# Fitting a nanobody to a MarR family regulator

A greasy loop bordered by polar side chains poses a double problem: a binder has to cover the hydrocarbon while leaving nearby charges and amides with water or a hydrogen-bond partner. This site, on a MarR family winged helix-turn-helix transcriptional regulator from Pedobacter, presented that mixture, with leucines and phenylalanines among glutamines, lysines and acidic residues.

Target sequence: MKIAIQDISKLRAYIFKITRLIKKQDQGLLFSATEMNIIGHLDRNPQSLPSDLAALEQVSAQAISQCLNNLEQQEFILRTTDSKDKRKSLISLSKNGQLKLSQLKHTRDMWLQKIIDERLDEKEIELLNKIIPVFEKLTNL

Starting nanobody: QVQLVESGGGLVQPGRSLRLSCAASGYTISKLWLAWYRQAPGKQRELVASISVEGITVYADSVKGRFTISRDNGKNTVYLQMNSLKPEDTAVYYCNVFLRKYWGQGTQVTVSS

Structure prediction before any mutation:
Amino acid sequence: MKIAIQDISKLRAYIFKITRLIKKQDQGLLFSATEMNIIGHLDRNPQSLPSDLAALEQVSAQAISQCLNNLEQQEFILRTTDSKDKRKSLISLSKNGQLKLSQLKHTRDMWLQKIIDERLDEKEIELLNKIIPVFEKLTNL
Amino acid sequence: QVQLVESGGGLVQPGRSLRLSCAASGYTISKLWLAWYRQAPGKQRELVASISVEGITVYADSVKGRFTISRDNGKNTVYLQMNSLKPEDTAVYYCNVFLRKYWGQGTQVTVSS
């Protein structure tokens, strides 16, 4: 049994749309898009070089330095010295940054729970619960 | 350049109510994700309530059902209505943009018989 190609296209489109709606919940925090992208990258990658962050965000070294200075003032990040190359600075989330990010994730979850409760009936919620292990297989968690 | 000023604290008996206010200047409050935090003596600051731009509210378990965060766009002000106050609610209360470090003087709430 195969999913029709038109339905695969719809699935892809709705996954992207849901992702955008979840990210929209981050508005009003007064951090730049680049700063929020850096925070997300550090959540997934415990240590990063400033040069790698600049390349990832496709911005100048000066622009990334300004973002990192602001995030450091906001206590989101730490700078540490690379043990094997003392000239290099490694960027990671601070303990306070990890806490702040977990609070943000909780609010995203609350928004998603609210939308599910408002828009889905019991049968649709049951289907959604069954899809969670399917997504685990698709994302190799 | 967002400036937030807290007010409305005081000394009250258990079971009574207070309303805290957070007046904003330099930015439109309807475009901000705002939060109330509190810090009791000897304790770490904790999130009490937040209200997102789209109106999602989150409350600490210890205040659910007793506290309500709300926004008045006409007065550019966010409120924390605190009902059924308990001695454990005694703290300095701070208003801030959610997740940002900025700790003004706050407003003292003392609940004591």

Residues are numbered sequentially along each chain, without an antibody numbering scheme. Every effect described here came from computationally predicted structures scored at the interface, and nothing was measured. Each mutant was built on, and compared with, the best design so far, called the working design.

## 1. Y27F+L32F

Tyr27 and Leu32, in the nanobody's first binding loop (CDR1), both rested against target Leu30. With phenylalanine at both positions, the mutant scored far below the starting design and had no reliable predicted pose. Either the lost hydroxyl at 27 or the added bulk at 32 could have been responsible.

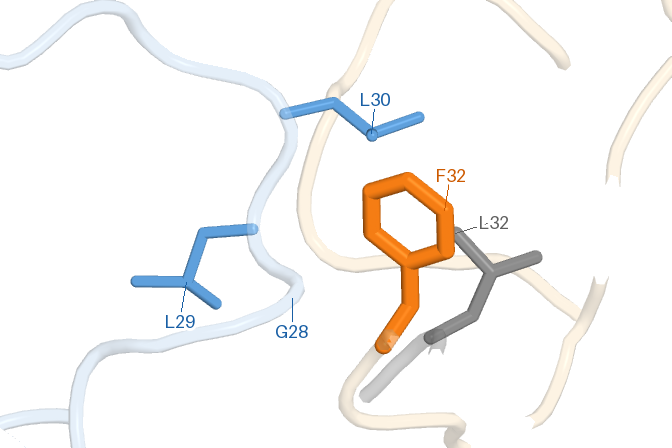
L32F is overlaid on the earlier pose near target Gly28, Leu29 and Leu30, with the old side chain gray, the new one orange and the target blue. These views use one predicted model apiece and draw its polar contacts as dashes; the description keeps to bonds found in a majority of the models.

## 2. L99V+K101L

In CDR3, Leu99 sat among target Leu29, Phe76, Lys100 and Leu104, while Lys101 formed a salt bridge with target Glu75. Replacing them with valine and leucine was computed to be unfavorable. Val99 reached target Phe31 but lost Leu104 and Lys100, and Leu101 could not pair with a charge. Those losses probably outweighed a new hydrogen bond from nanobody Tyr37 to target Lys100.

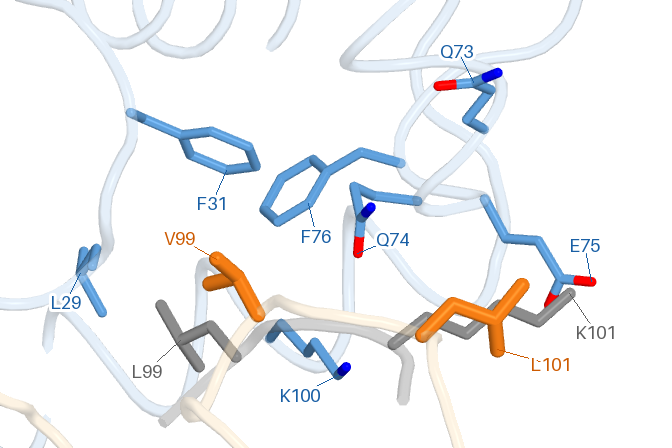
L99V+K101L is shown with target Leu29, Phe31, Glu75, Phe76 and Lys100.

## 3. W33T

Trp33 of CDR1 spanned target Asp26, Gly28, Leu29, Leu104 and Thr107, and shared a backbone hydrogen bond with Gly28. Threonine here was far inferior by the score, and the complex could not be modelled with confidence. A small side chain probably could not bridge the target's loop and helix as the broad indole ring had.

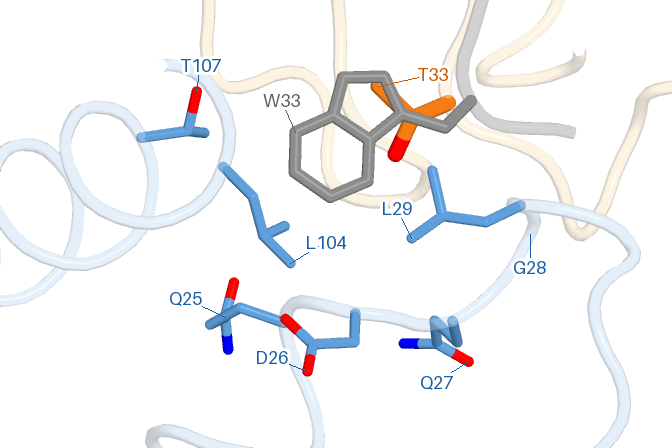
W33T is overlaid on the earlier pose among target Asp26, Gly28, Leu29, Leu104 and Thr107.

## 4. E54F+R100L

Glu54 of CDR2 made a salt bridge with target Lys24 and hydrogen bonds to Gln25 and Gln27. Arg100 of CDR3 lay against target Leu30 and Phe31, bonding to the Leu30 backbone. The hydrophobic pair scored above the starting design and became the working design.

Phe54 lay along the glutamate's former partners, Leu100 touched target Leu30, Phe31 and Gln74, and nanobody Phe98 gained target Leu104. Exposed polar bonds compete with water, so packing may have been worth more, though neither replacement was tested alone.

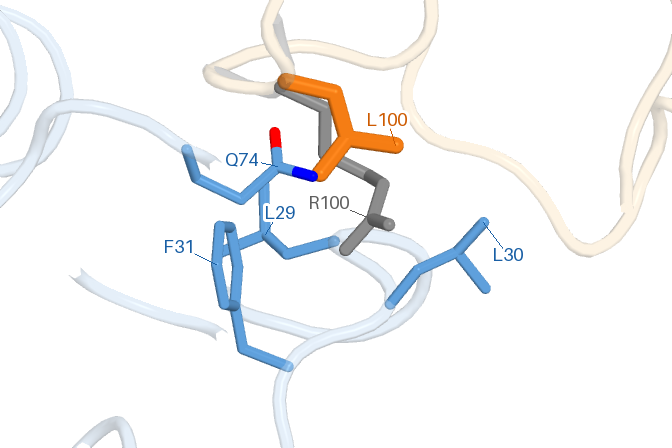
R100L is shown beside target Leu30, Phe31 and Gln74.

## 5. S50L

Ser50 of CDR2 only grazed target Thr107. Leucine in its place was expected to reduce affinity. It merely brushed target Gln103 and Thr107, while contacts shifted elsewhere: nanobody Trp33 gained a hydrogen bond, but Leu99 lost its bond to target Lys100 and nanobody Val97 left target Leu29. The extra bulk may have nudged the nanobody out of its seat.

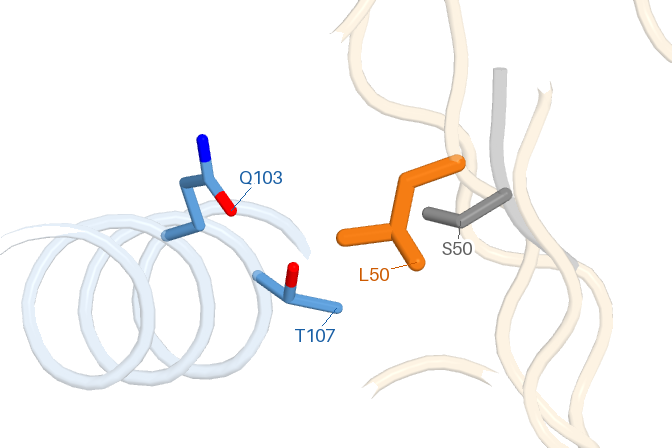
S50L is shown near target Gln103 and Thr107.

## 6. F54L

The nanobody's Phe54 covered target Lys24, Gln25 and Gln27. Leucine scored about level with it, so phenylalanine stayed. Leu54 kept only Lys24, while nanobody Trp33 picked up target Gln25. An aromatic ring was apparently dispensable here.

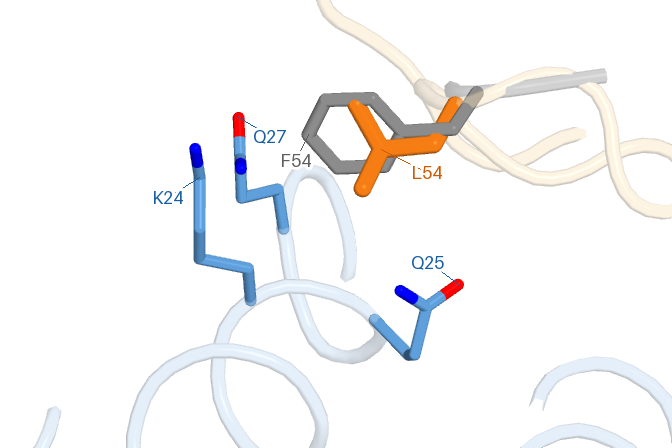
F54L is shown against target Lys24, Gln25 and Gln27.

## 7. Y27T+F54E+V58I+L99A

These replacements involved all three binding loops. Tyr27 had touched target Leu30, Phe54 the target's Lys24 patch, Val58 the target's His106, Thr107 and Met110, and Leu99 the pocket around target Phe76. The mutant was computed to be strongly unfavorable and gave no dependable pose. Alanine would plausibly leave that pocket underfilled, but the other changes may have contributed.

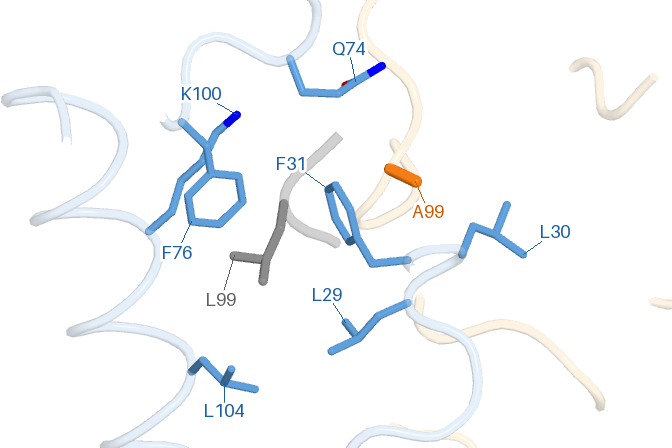
L99A is overlaid on the earlier pose near target Leu29, Phe76, Lys100 and Leu104.

## 8. K101N

Lys101 of CDR3 paired with target Glu75 and made a backbone hydrogen bond to target Gln74. Asparagine was superior by the score and was carried forward. It kept the backbone bond and the packing, and exchanged the salt bridge for a hydrogen bond to Glu75. A short amide may cost less to hold in place than a long, flexible lysine.

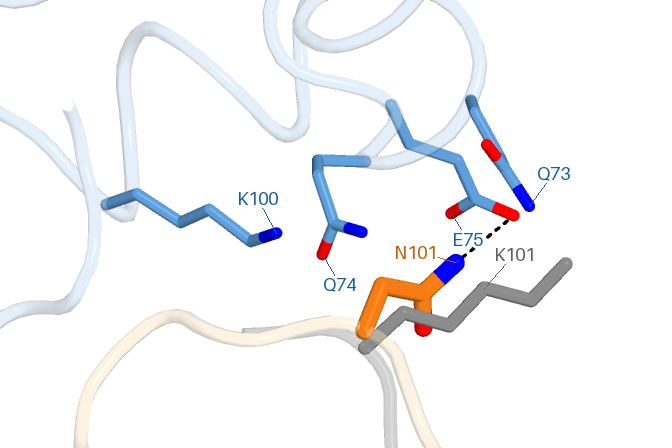
K101N is shown with target Gln73, Gln74 and Glu75.

## 9. V53G+V58L+L99K+N101D

In CDR2, Val53 met target Gln27, and Val58 met target His106 and Thr107. In CDR3, Leu99 filled its pocket and Asn101 bonded to target Glu75. The combination scored far below the working design, with no trustworthy pose. Burying a lysine in a greasy pocket and setting aspartate beside glutamate were both plausible penalties, though neither was isolated.

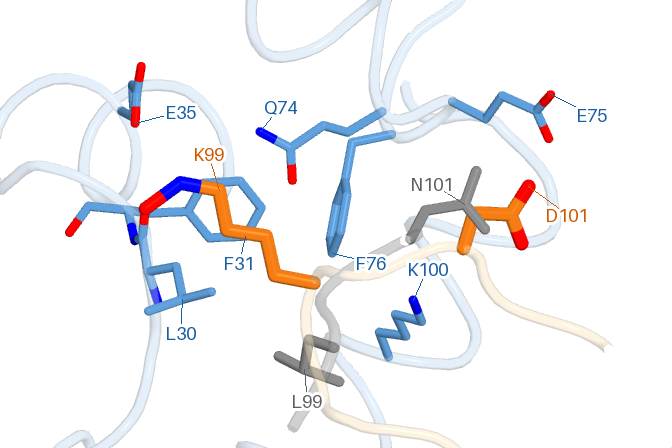
L99K+N101D is shown with target Phe31, Glu35, Glu75, Phe76 and Lys100.

## 10. Y27A+L32V+F54K+L99S

Nanobody Leu32 leaned on target Leu30, which Tyr27 now only skimmed. Phe54 lay on target Lys24, and Leu99 on target Leu29 and Phe76. Together the replacements were expected to reduce affinity sharply, and the pose became uncertain. Shrinking several hydrophobic side chains probably removed packing, and the new lysine may have repelled target Lys24.

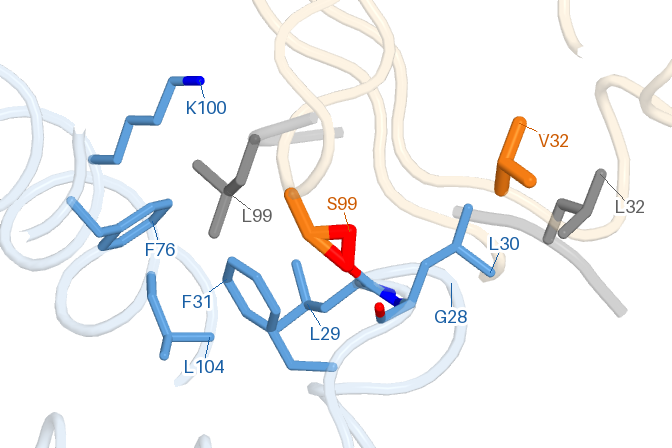
L99S+L32V is overlaid on the earlier pose near target Leu29, Leu30, Phe76 and Leu104.

## 11. T28A+I29V+S52T+L100R

Thr28 and Ile29 in CDR1 and Ser52 in CDR2 had no consistent contact with the target, and Leu100 in CDR3 just reached target Gln74. This mutant was computed to be favorable and became the working design.

Ala28 and Val29 stayed off the interface, Thr52 brushed target Thr107, and the restored Arg100 lightly touched target Leu30 and Gln74. Nanobody Asn101 gained a hydrogen bond to the target's Gln73 backbone, while Ile56 lost target Thr107. These small shifts did not clearly explain the gain.

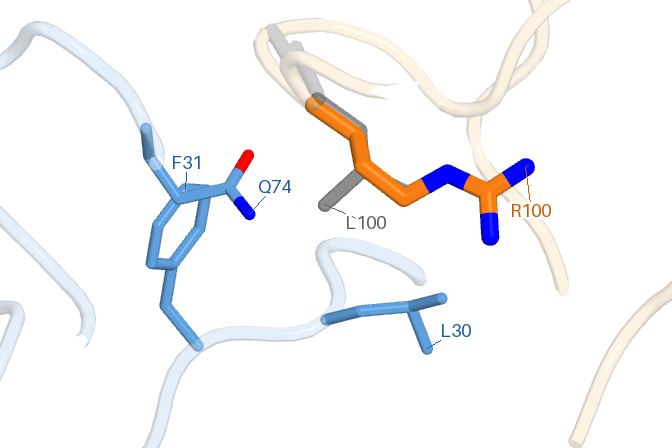
L100R is shown beside target Leu30, Phe31 and Gln74.

## 12. L32W

Leu32 of CDR1 was in contact with target Leu30. Tryptophan there was inferior by the score. The ring added target Gly28, but nanobody Leu99 lost target Leu29, suggesting that bulk at the edge disturbed packing nearer the center.

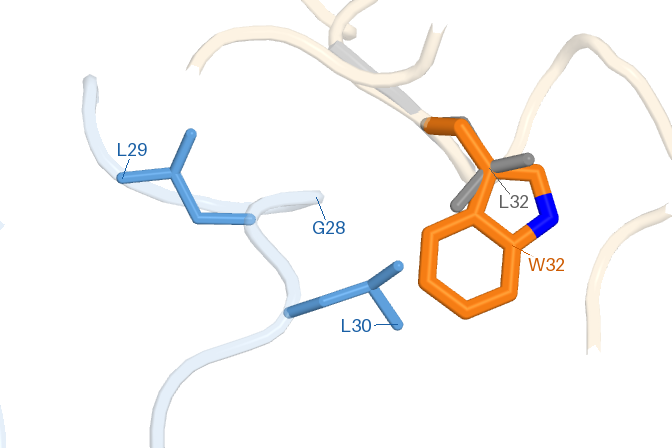
L32W is shown against target Gly28, Leu29 and Leu30.

## 13. I56V

Ile56 of CDR2 rested on target Trp111 and Lys114. Valine, one carbon smaller, was computed to be roughly neutral, and isoleucine was retained. Val56 held Trp111 and let go of Lys114, so the lysine contact probably contributed little.

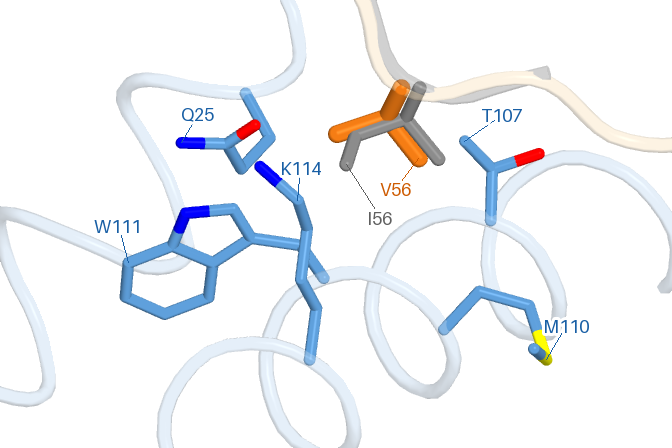
I56V is shown near target Trp111 and Lys114.

## 14. N101R

The nanobody's Asn101 was hydrogen-bonded to target Gln73, Gln74 and Glu75. The arginine mutant scored below the working design. It restored a salt bridge to Glu75 but lost the bond to the Gln73 backbone, and new contacts with target Leu29 and Leu30 did not compensate. As with lysine, a long cation seemed to suit this spot less well than a compact amide.

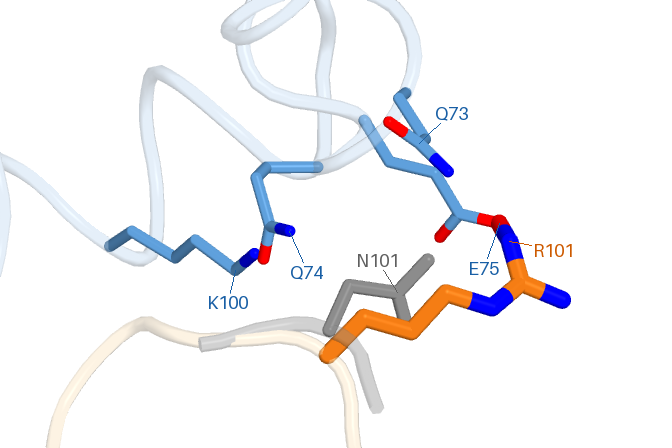
N101R is shown with target Gln73, Gln74 and Glu75.

## 15. L99M

Leu99 of CDR3 nestled against target Leu29, Phe76 and Lys100, with a backbone hydrogen bond to that lysine. Methionine was expected to reduce affinity. It also reached target Phe31 and Leu104, but the backbone bond disappeared, as did the bond from nanobody Asn101 to target Gln73. Leucine's branched shape may have positioned the loop better.

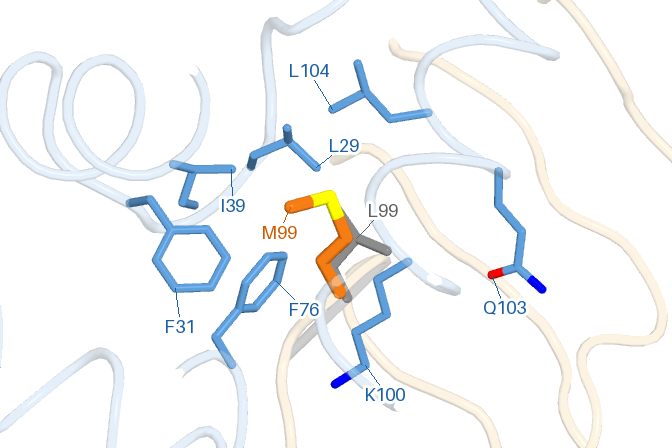
L99M is shown among target Leu29, Phe31, Phe76, Lys100 and Leu104.

## The resulting design

The best design was mutant 11, which differed from the start by T28A+I29V+S52T+E54F+K101N. It scored far above the starting nanobody, and its interface was predicted with confidence.

Final sequence: QVQLVESGGGLVQPGRSLRLSCAASGYAVSKLWLAWYRQAPGKQRELVASITVFGITVYADSVKGRFTISRDNGKNTVYLQMNSLKPEDTAVYYCNVFLRNYWGQGTQVTVSS

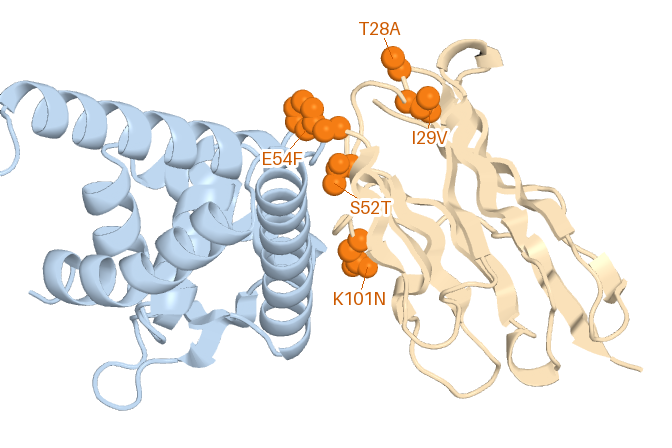
The whole final complex is shown with the target pale blue, the nanobody pale orange and the side chains that differ from the start as orange spheres.

## What this target wants from a binder

The predictions favored a closely fitted hydrophobic center. The nanobody's Trp33 bridged the target's loop and helix, and its Leu99 sat against target Leu29, Phe76 and Lys100. Nanobody Leu32, Val97 and Phe98 covered target Leu29 and Leu30.

At the rim, they favored a short, neutral amide at nanobody position 101 over lysine or arginine, even opposite a glutamate. Position 54 accepted phenylalanine or leucine, and position 56 isoleucine or valine. Arginine and leucine at position 100 each appeared in an improved mutant, leaving that preference unresolved.

The predictions argued against shrinking Trp33, adding bulk at nanobody positions 32 or 50, and replacing Leu99, although only methionine was tested there alone. Extra contacts did not guarantee a better score, particularly when existing packing or backbone hydrogen bonds were lost in exchange.